The starting design was a 67-residue minibinder that laid two helices across the β-strands and neighbouring loops of a virion structural protein.

Target sequence: MANTFKVVNFAAEPNTAGANSGAAYDVYTAGSGVTAIVLGLVLANIHTSQITADVRLVSTTSARGGNNDVANGTSVIIAGAPIPVGSSLEIMSGNKVVLEAGDKLSIDCSVADKLSGTLSIMEIT

Starting binder sequence: SNEKKKMKKQIRRLMKEAIKQFKNFMKRRGKEKFGDDKKLIKKAVRDFTKDVKRQEKFMLEFVDEIA

Predicted structure:
């Protein structure tokens, strides 16, 4: 079993992030044979006015039983969180969110190409 | 242990690179616009750096929790 720390950096320039473009940006997908521990996410406003950000967990975890168990669902971590001009938002620190193989962390913002950030994870293989 | 030291060194390198990448991106973005708002760019870089450093501290503490 190996523990590998990784940081996924994304900026609007190299990756087209967009709110209202109709598609959220998948910042990370856990690979085959990987369990990932999300250690934190920093979101930076690179716009000249306020933006809002959404963060979603897209899970492929199998149902655990019963008719009310939801498998392969999308959970909203934050919705419409405001990030003031010249500011960053730090989230998920200390939560140790677990992503199993195929699970994704997706982000979106209110203004296309105006969100930048850093995702910190540890992969267990 | 040597494994903890290796993990902490990796974390520090990764966070330094994240800050560098963001700073370079903000610098390049300013070059693309006539009449750069240097004060806003400076604030954004400072704020991002502060948050990434806080995340770094959490990750370093997390290494101490795992064997």
């Amino acid at each position: 079993m190996a523990n590998t720390f990784k940081v996924v950096n994304f900026a609007a320039e190299p990756n087209t992030a967009g709110a209202n473009s109709g598609a959220a940006y998948d910042v990370y997908t856990a690979g085959s044979g990987v369990t990932a521990i999300v250690l934190g996410l920093v979101l930076a406003n690179i716009h000249t006015s306020q933006i809002t950000a959404d963060v979603r967990l897209v899970s492929t975890t199998s149902a655990r039983g019963g008719n009310n168990d939801v498998a392969n669902g999308t959970s909203v971590i934050i919705a419409g969180a405001p990030i003031p001009v010249g500011s960053s938002l730090e989230i998920m620190s200390g939560n140790k969110v677990v992503l199993e193989a195929g699970d994704k962390l997706s982000i979106d913002c209110s203004v296309a190409d105006k969100l930048s950030g850093t995702l910190s994870i540890m992969e267990i293989t | 242990s040597n494994e903890k030291k290796k993990m902490k060194k990796q974390i520090r390198r990764l966070m330094k690179e994240a800050i560098k990448q963001f700073k370079n991106f903000m610098k390049r973005r300013g070059k693309e616009k006539f009449g750069d708002d240097k004060k806003l760019i400076k604030k954004a870089v400072r704020d991002f750096t502060k948050d990434v450093k806080r995340q770094e501290k959490f990750m370093l503490e997390f290494v101490d929790e795992i064997a």

Helix 1 ran from target Phe5 to the loop bearing target Ile46. Helix 2 returned past target Gly86, over Val42, Gly40 and Leu39, to Phe5 again. The interface was largely hydrophobic, with salt bridges to target Glu13, Glu90 and Lys96. All structures and effects described here were obtained by computation rather than by experiment.

## Variant 1: M7L/R54H

Binder Met7 lay against target Phe5, and binder Arg54 formed a salt bridge with target Glu90. With M7L/R54H applied, predicted binding was roughly maintained. Leucine kept the Phe5 contact and histidine hydrogen-bonded to Glu90, suggesting that the salt bridge was replaceable. The starting design remained the running best.

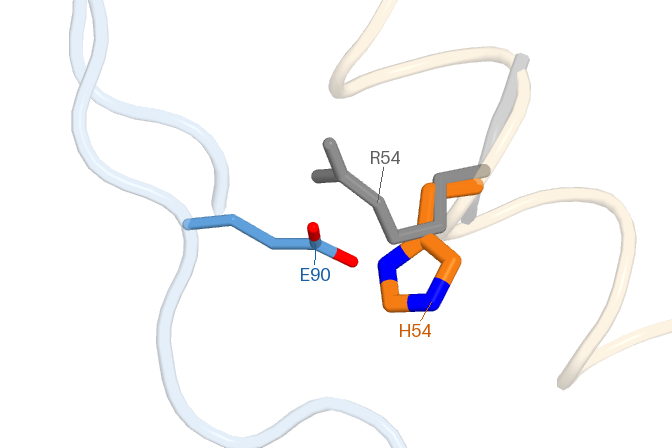
R54H beside target Glu90, with the old side chain in gray, the new one in orange and the target in blue. These views use one predicted model apiece and draw its polar contacts as dashes; the discussion ignores those that don't recur across predictions.

## Variant 2: L14W/R54N

Binder Leu14 covered target Phe5, Lys6 and Val7, while Arg54 paired with target Glu90. Swapping in L14W/R54N gave a far weaker binder in the model. Tryptophan met the same residues and asparagine hydrogen-bonded to Glu90, but binder Phe22 lost target Ser116. The bulky indole may have displaced helix 1, although its effect was not isolated.

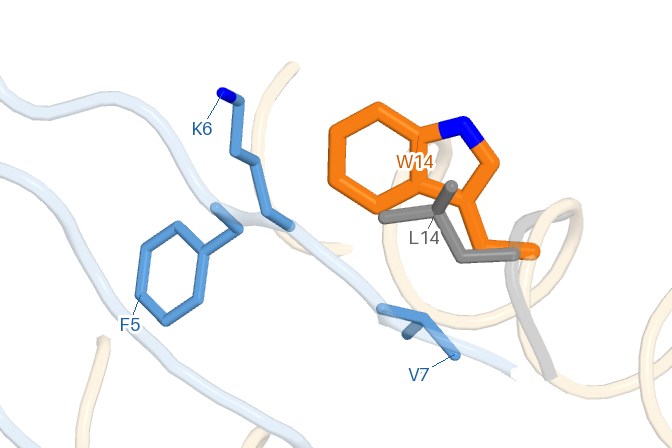
L14W against target Phe5, Lys6 and Val7.

## Variant 3: A18M/R29D

Binder Ala18 only grazed target Val7, Asn9 and Thr118. Binder Arg29 hydrogen-bonded to the backbone of target Ile46, near the like-charged Lys114. Computed against the running best, A18M/R29D was strongly negative for binding. Methionine pressed against the residues alanine had grazed, aspartate made no lasting contact, and nearby helix 1 contacts loosened. Position 18 may have had little room to spare.

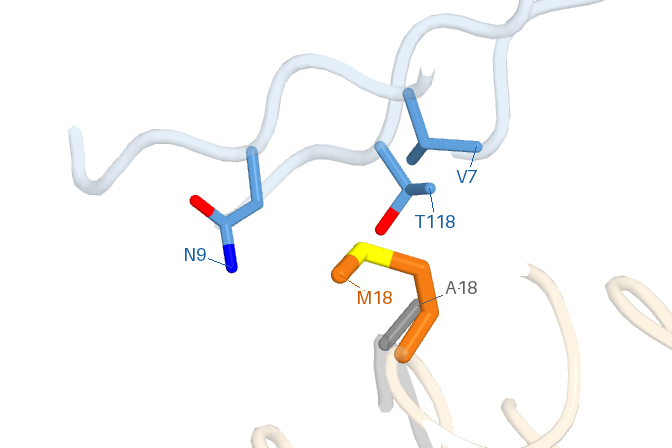
A18M with target Val7, Asn9 and Thr118.

## Variant 4: F48L/F62I

Binder Phe48 rested on target Val42, Ala44 and Gly117, and binder Phe62 on target Phe5, Leu39, Lys96 and Met122. Under F48L/F62I, predicted binding moved sharply downward. Leu48 merely brushed target Ala44 and Ser88, while Ile62 retained only Phe5 and Leu39. Both smaller side chains covered less surface, and either could have contributed.

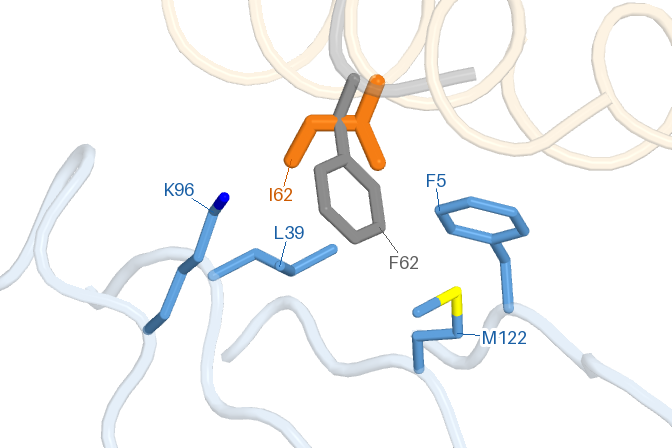
F62I among target Phe5, Leu39, Lys96 and Met122.

## Variant 5: R29K/V45I

Binder Arg29 touched target Ile46 and bonded to its backbone, whereas binder Val45 had no stable target contact. The modelled interaction of R29K/V45I kept about the strength of the running best, which stayed in place. Neither new residue engaged the target, so the arginine's hydrogen bond appeared dispensable. Binder Phe34 settled onto target Ile46 and His47, perhaps compensating.

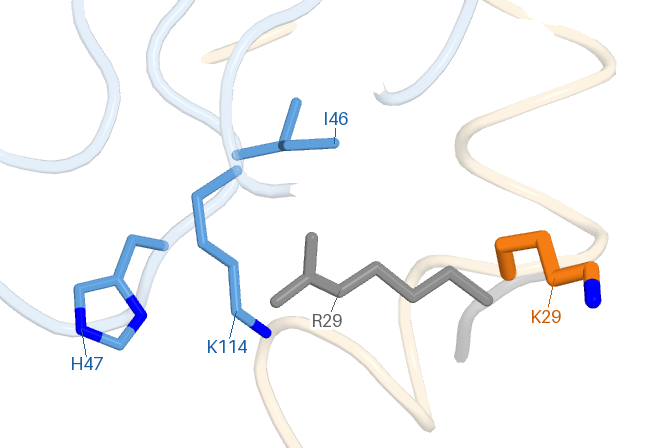
R29K near target Ile46, His47 and Lys114.

## Variant 6: K33Y/A44V

Binder Lys33 lay just within reach of target Lys114, and binder Ala44 sat on target Gly86. In the K33Y/A44V variant, predicted recognition of the target improved, making it the running best. Tyr33 and binder Phe34 now met target Ile46, which binder Met26 and Arg29 released, and Val44 stayed on Gly86. Covering a hydrophobic residue with a ring while removing a charge near Lys114 plausibly helped, though valine may have shared the credit.

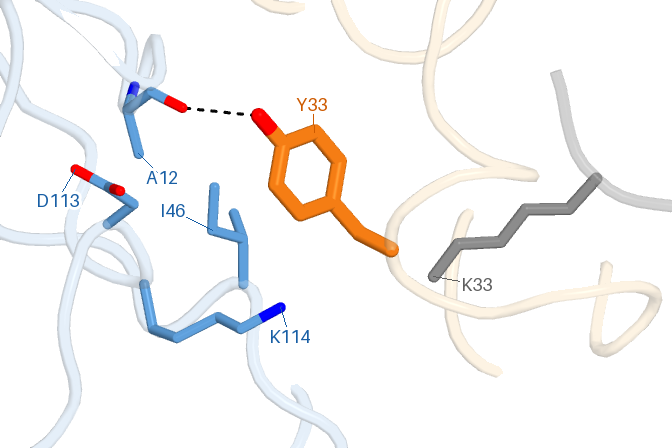
K33Y with target Ala12, Ile46, Asp113 and Lys114, the old binder laid onto the new pose.

## Variant 7: A18L/F48L

Binder Ala18 skimmed target Val7, Asn9 and Thr118, while Phe48 now covered target Val42, Gly117 and Thr118. With A18L/F48L applied, binding was predicted to be greatly reduced. Leu18 reached Val7 and Thr118, but Leu48 left the ring's patch, and binder Val52 lost Val42. The variant may have combined crowding at one position with a gap at the other.

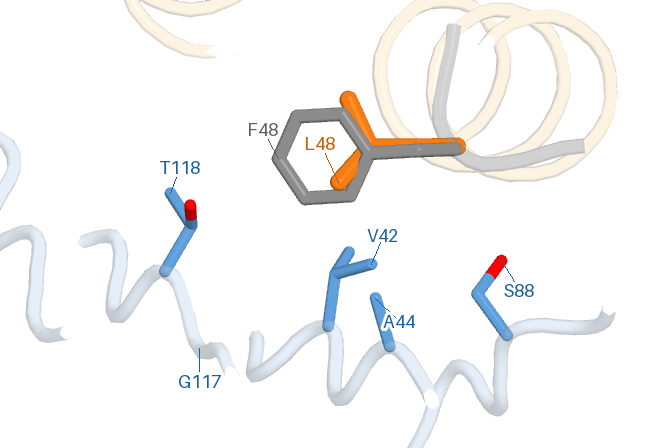
F48L with target Val42, Ala44, Ser88, Gly117 and Thr118.

## Variant 8: M7L/A18H

Binder Met7 touched target Phe5, and Ala18 faced target Val7, Asn9 and Thr118 loosely. Swapping in M7L/A18H left a much weaker predicted binder. The complex could not be modelled reliably, so no new contacts could be assigned. Since M7L had been tolerated in variant 1, the bulky histidine was the likelier cause.

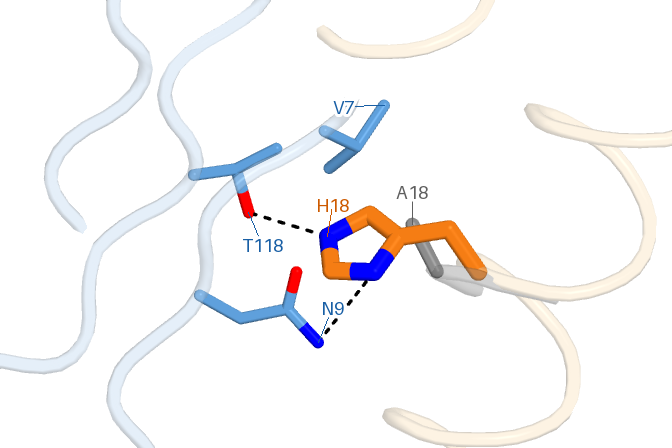
A18H near target Val7, Asn9 and Thr118.

## Variant 9: F34Y/M59F

Binder Phe34 leaned on target Ile46, and binder Met59 on target Phe5, Leu39 and Ser120. The computed outcome of F34Y/M59F was strongly negative for binding. Tyr34 added target His47, Thr48 and a hydrogen bond to the Asn45 backbone, while Phe59 exchanged Phe5 for target Gly40. These contacts did not explain the decline, although a rigid ring might fit less well than flexible methionine.

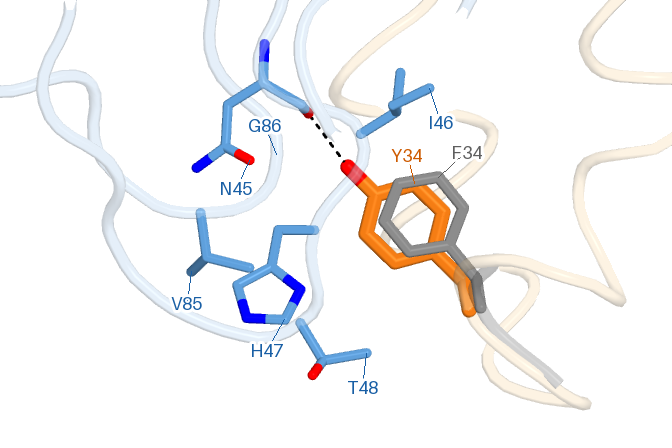
F34Y beside target Asn45, Ile46, His47 and Thr48.

## Variant 10: F48L/I66K

Binder Phe48 lay over target Val42, Gly117 and Thr118, and Ile66, in the binder's tail, touched target Met122. For F48L/I66K, the predicted direction of binding was downward. Leu48 made only a backbone hydrogen bond to target Ser88, and Lys66 hardly reached target Asn3 and Met122. Lost hydrophobic cover at either site could account for this.

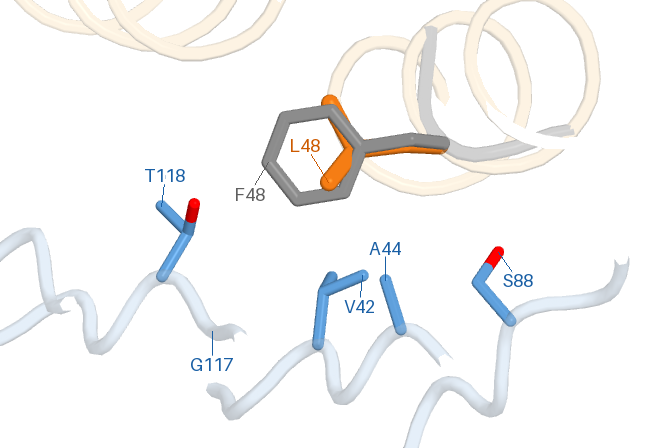
F48L shown with target Val42, Ala44, Ser88, Gly117 and Thr118.

## Variant 11: R54K/F62E

Binder Arg54 paired with target Glu90, and Phe62 contacted target Phe5, Leu39, Lys96 and Met122. The modelled interaction of R54K/F62E lost strength against the running best. Lysine preserved the Glu90 salt bridge, while Glu62 gave up the ring's packing and took over binder Glu65's pairing with Lys96. A relocated salt bridge was probably poor compensation for placing a charge beside a hydrophobic patch.

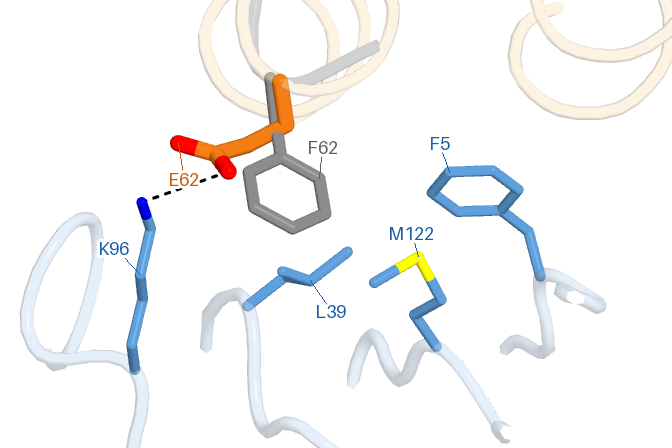
F62E among target Phe5, Leu39, Lys96 and Met122.

## Variant 12: F34R/D47W

Binder Phe34 touched target Ile46, while binder Asp47 lay on target Ser87 and made a backbone hydrogen bond to Ser88. In the F34R/D47W variant, predicted recognition was far poorer than in the running best. No dependable binding arrangement emerged. A charge beside Ile46 or a large indole against the serine-bearing strand could each have been responsible.

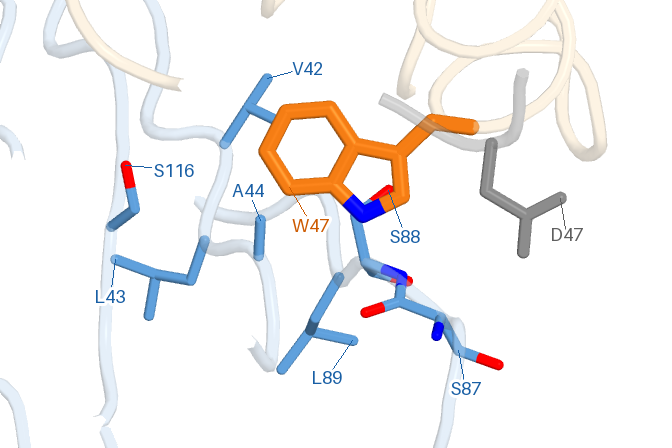
D47W near target Val42, Ala44, Ser87 and Ser88, the variant laid onto the earlier design's pose.

## Variant 13: F34L/Q55L

Binder Phe34 rested on target Ile46. Binder Gln55 sat over target Gly40, hydrogen-bonding to Leu39, Glu90 and Ser93. With F34L/Q55L applied, predicted binding was enhanced, and this variant became the running best. Leu34 contacted both Ile46 and target His47, while Leu55 kept only Gly40, and binder Arg54 lost its salt bridge. Leucine may cover the exposed glycine without the cost of stripping water from an amide, but the two mutations were not tested separately.

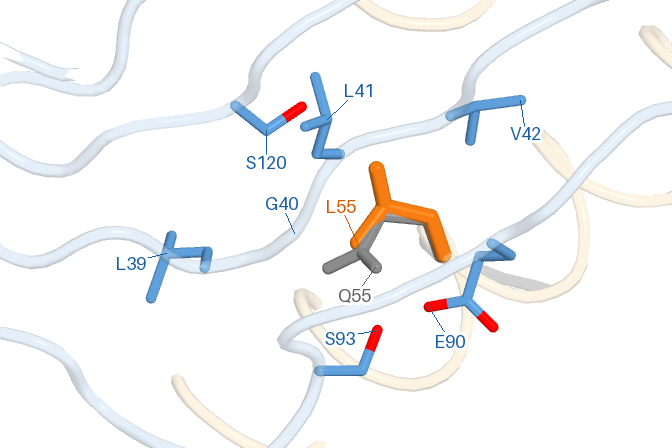
Q55L over target Leu39, Gly40, Val42, Glu90 and Ser93.

## Variant 14: V44S/D47L

Binder Val44 and Asp47 lay against target Gly86 and Ser87, respectively. Swapping in V44S/D47L gave a design expected to bind much like the running best, and it was not retained. Both new residues made only glancing contacts, and binder Lys43 lost Gly86, while binder Met26 and Phe48 regained target Ile46 and Ala44, respectively. This edge of the interface seemed tolerant.

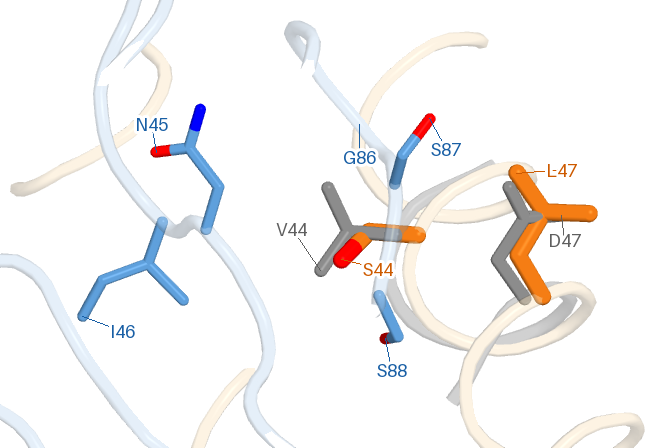
V44S/D47L beside target Asn45, Gly86, Ser87 and Ser88.

## Variant 15: A18T/F62L

Binder Ala18 lightly touched target Asn9 and Thr118, and Phe62 spanned target Phe5, Leu39, Lys96 and Met122. Computed against the running best, A18T/F62L was about flat for binding and was not carried forward. Thr18 met Thr118 and hydrogen-bonded to Asn9, whereas Leu62 scarcely reached Leu39. Threonine was apparently small enough to fit. Either its contacts offset the lost ring, or that ring mattered less than its packing implied.

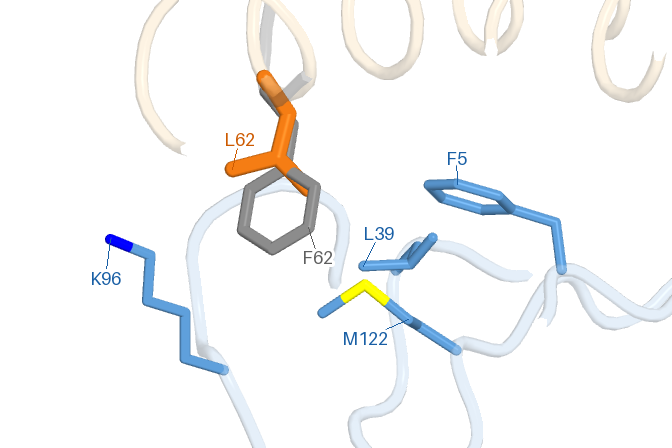
F62L with target Phe5, Leu39, Lys96 and Met122.

## Variant 16: F48V/R54H

Binder Phe48 covered target Val42, Gly117 and Thr118, while Arg54 now only grazed target Glu90. Under F48V/R54H, predicted binding went down. His54 hydrogen-bonded to Glu90, but Val48 made just faint contact with target Ala44 and Ser88. Because R54H had been tolerated in variant 1, the missing ring was the more probable cause.

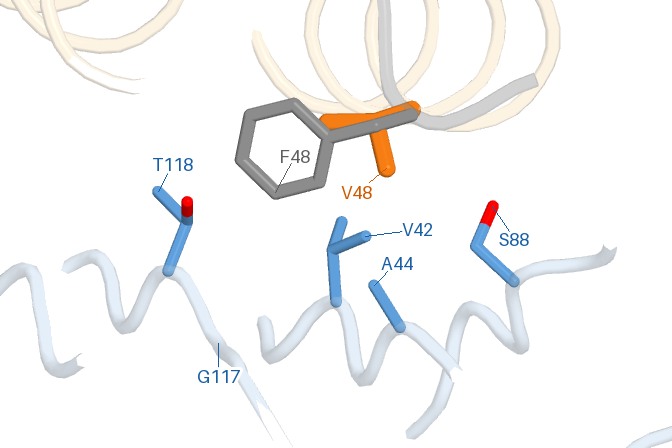
F48V with target Val42, Ala44, Ser88, Gly117 and Thr118.

## Variant 17: Y33L/M59F

Binder Tyr33 bridged target Ala12 and Ile46, and Met59 lay on target Leu39 and Ser120. The modelled interaction of Y33L/M59F lost a great deal of strength. Leu33 kept only Ile46, while Phe59 added target Phe5. The shorter reach at position 33 may have mattered, but a second steep decline with M59F also cast suspicion on that ring.

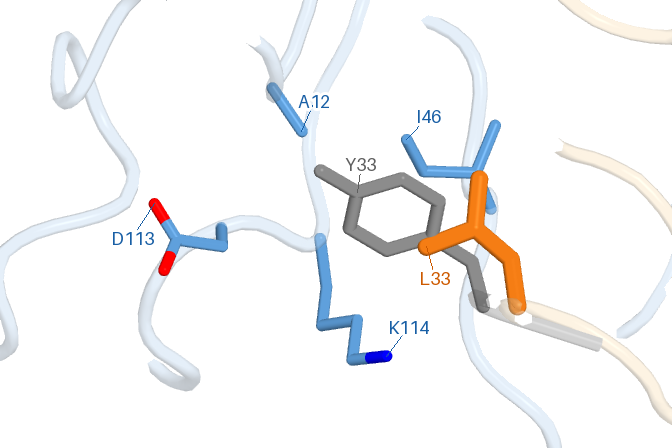
Y33L near target Ala12, Ile46, Asp113 and Lys114.

## Variant 18: F22Y/E65D

Binder Phe22 nestled against target Ala44, Ile46 and Ser116, and binder Glu65 was marginally in touch with target Lys96. In the F22Y/E65D variant, predicted recognition was poorer than in the running best. Tyr22 hydrogen-bonded to Ser116 but left Ala44 and Ile46, and Asp65 made no persistent contact. As Glu65 had made little contact, the hydroxyl drawing the ring off its hydrophobic partners was the likelier explanation.

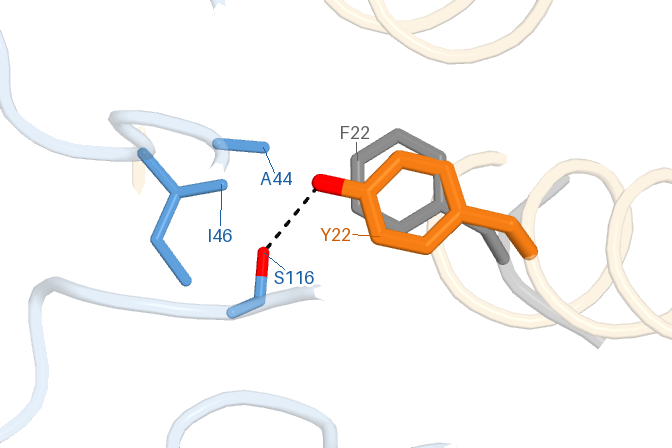
F22Y with target Ala44, Ile46 and Ser116.

## The final design

The best design overall was variant 13, carrying K33Y/F34L/A44V/Q55L. Its predicted binding was far better than that of the start, and its interface was modelled with confidence.

Final binder sequence: SNEKKKMKKQIRRLMKEAIKQFKNFMKRRGKEYLGDDKKLIKKVVRDFTKDVKRLEKFMLEFVDEIA

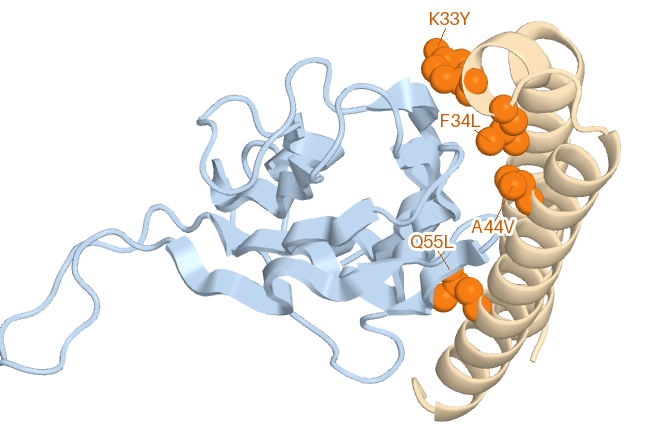
The final complex, with the target in pale blue, the binder in pale orange and the side chains that differ from the start as orange spheres.

Because mutations came in pairs, the preferences of single positions remained inferences. The predictions favoured a hydrophobic core, with binder Phe48 over target Val42, Gly117 and Thr118, and leucine at binder position 55 over target Gly40. Every variant that shrank Phe48 fared worse. Around target Ile46, they favoured phenylalanine at binder position 22, tyrosine at 33 and leucine at 34. At the other end, binder Leu14, Met59, Phe62 and Ile66 covered the patch formed by target Phe5, Leu39 and Met122, although leucine at 62 was tolerated alongside Thr18.

The predictions argued against residues larger than threonine at binder position 18, tryptophan at 14 or 47, phenylalanine at 59, and charges at 34, 62 or 66. Binder positions 7, 29, 44 and 54 appeared more forgiving. Overall, the models favoured well-fitted nonpolar side chains on this target over added bulk, hydrogen bonds or salt bridges.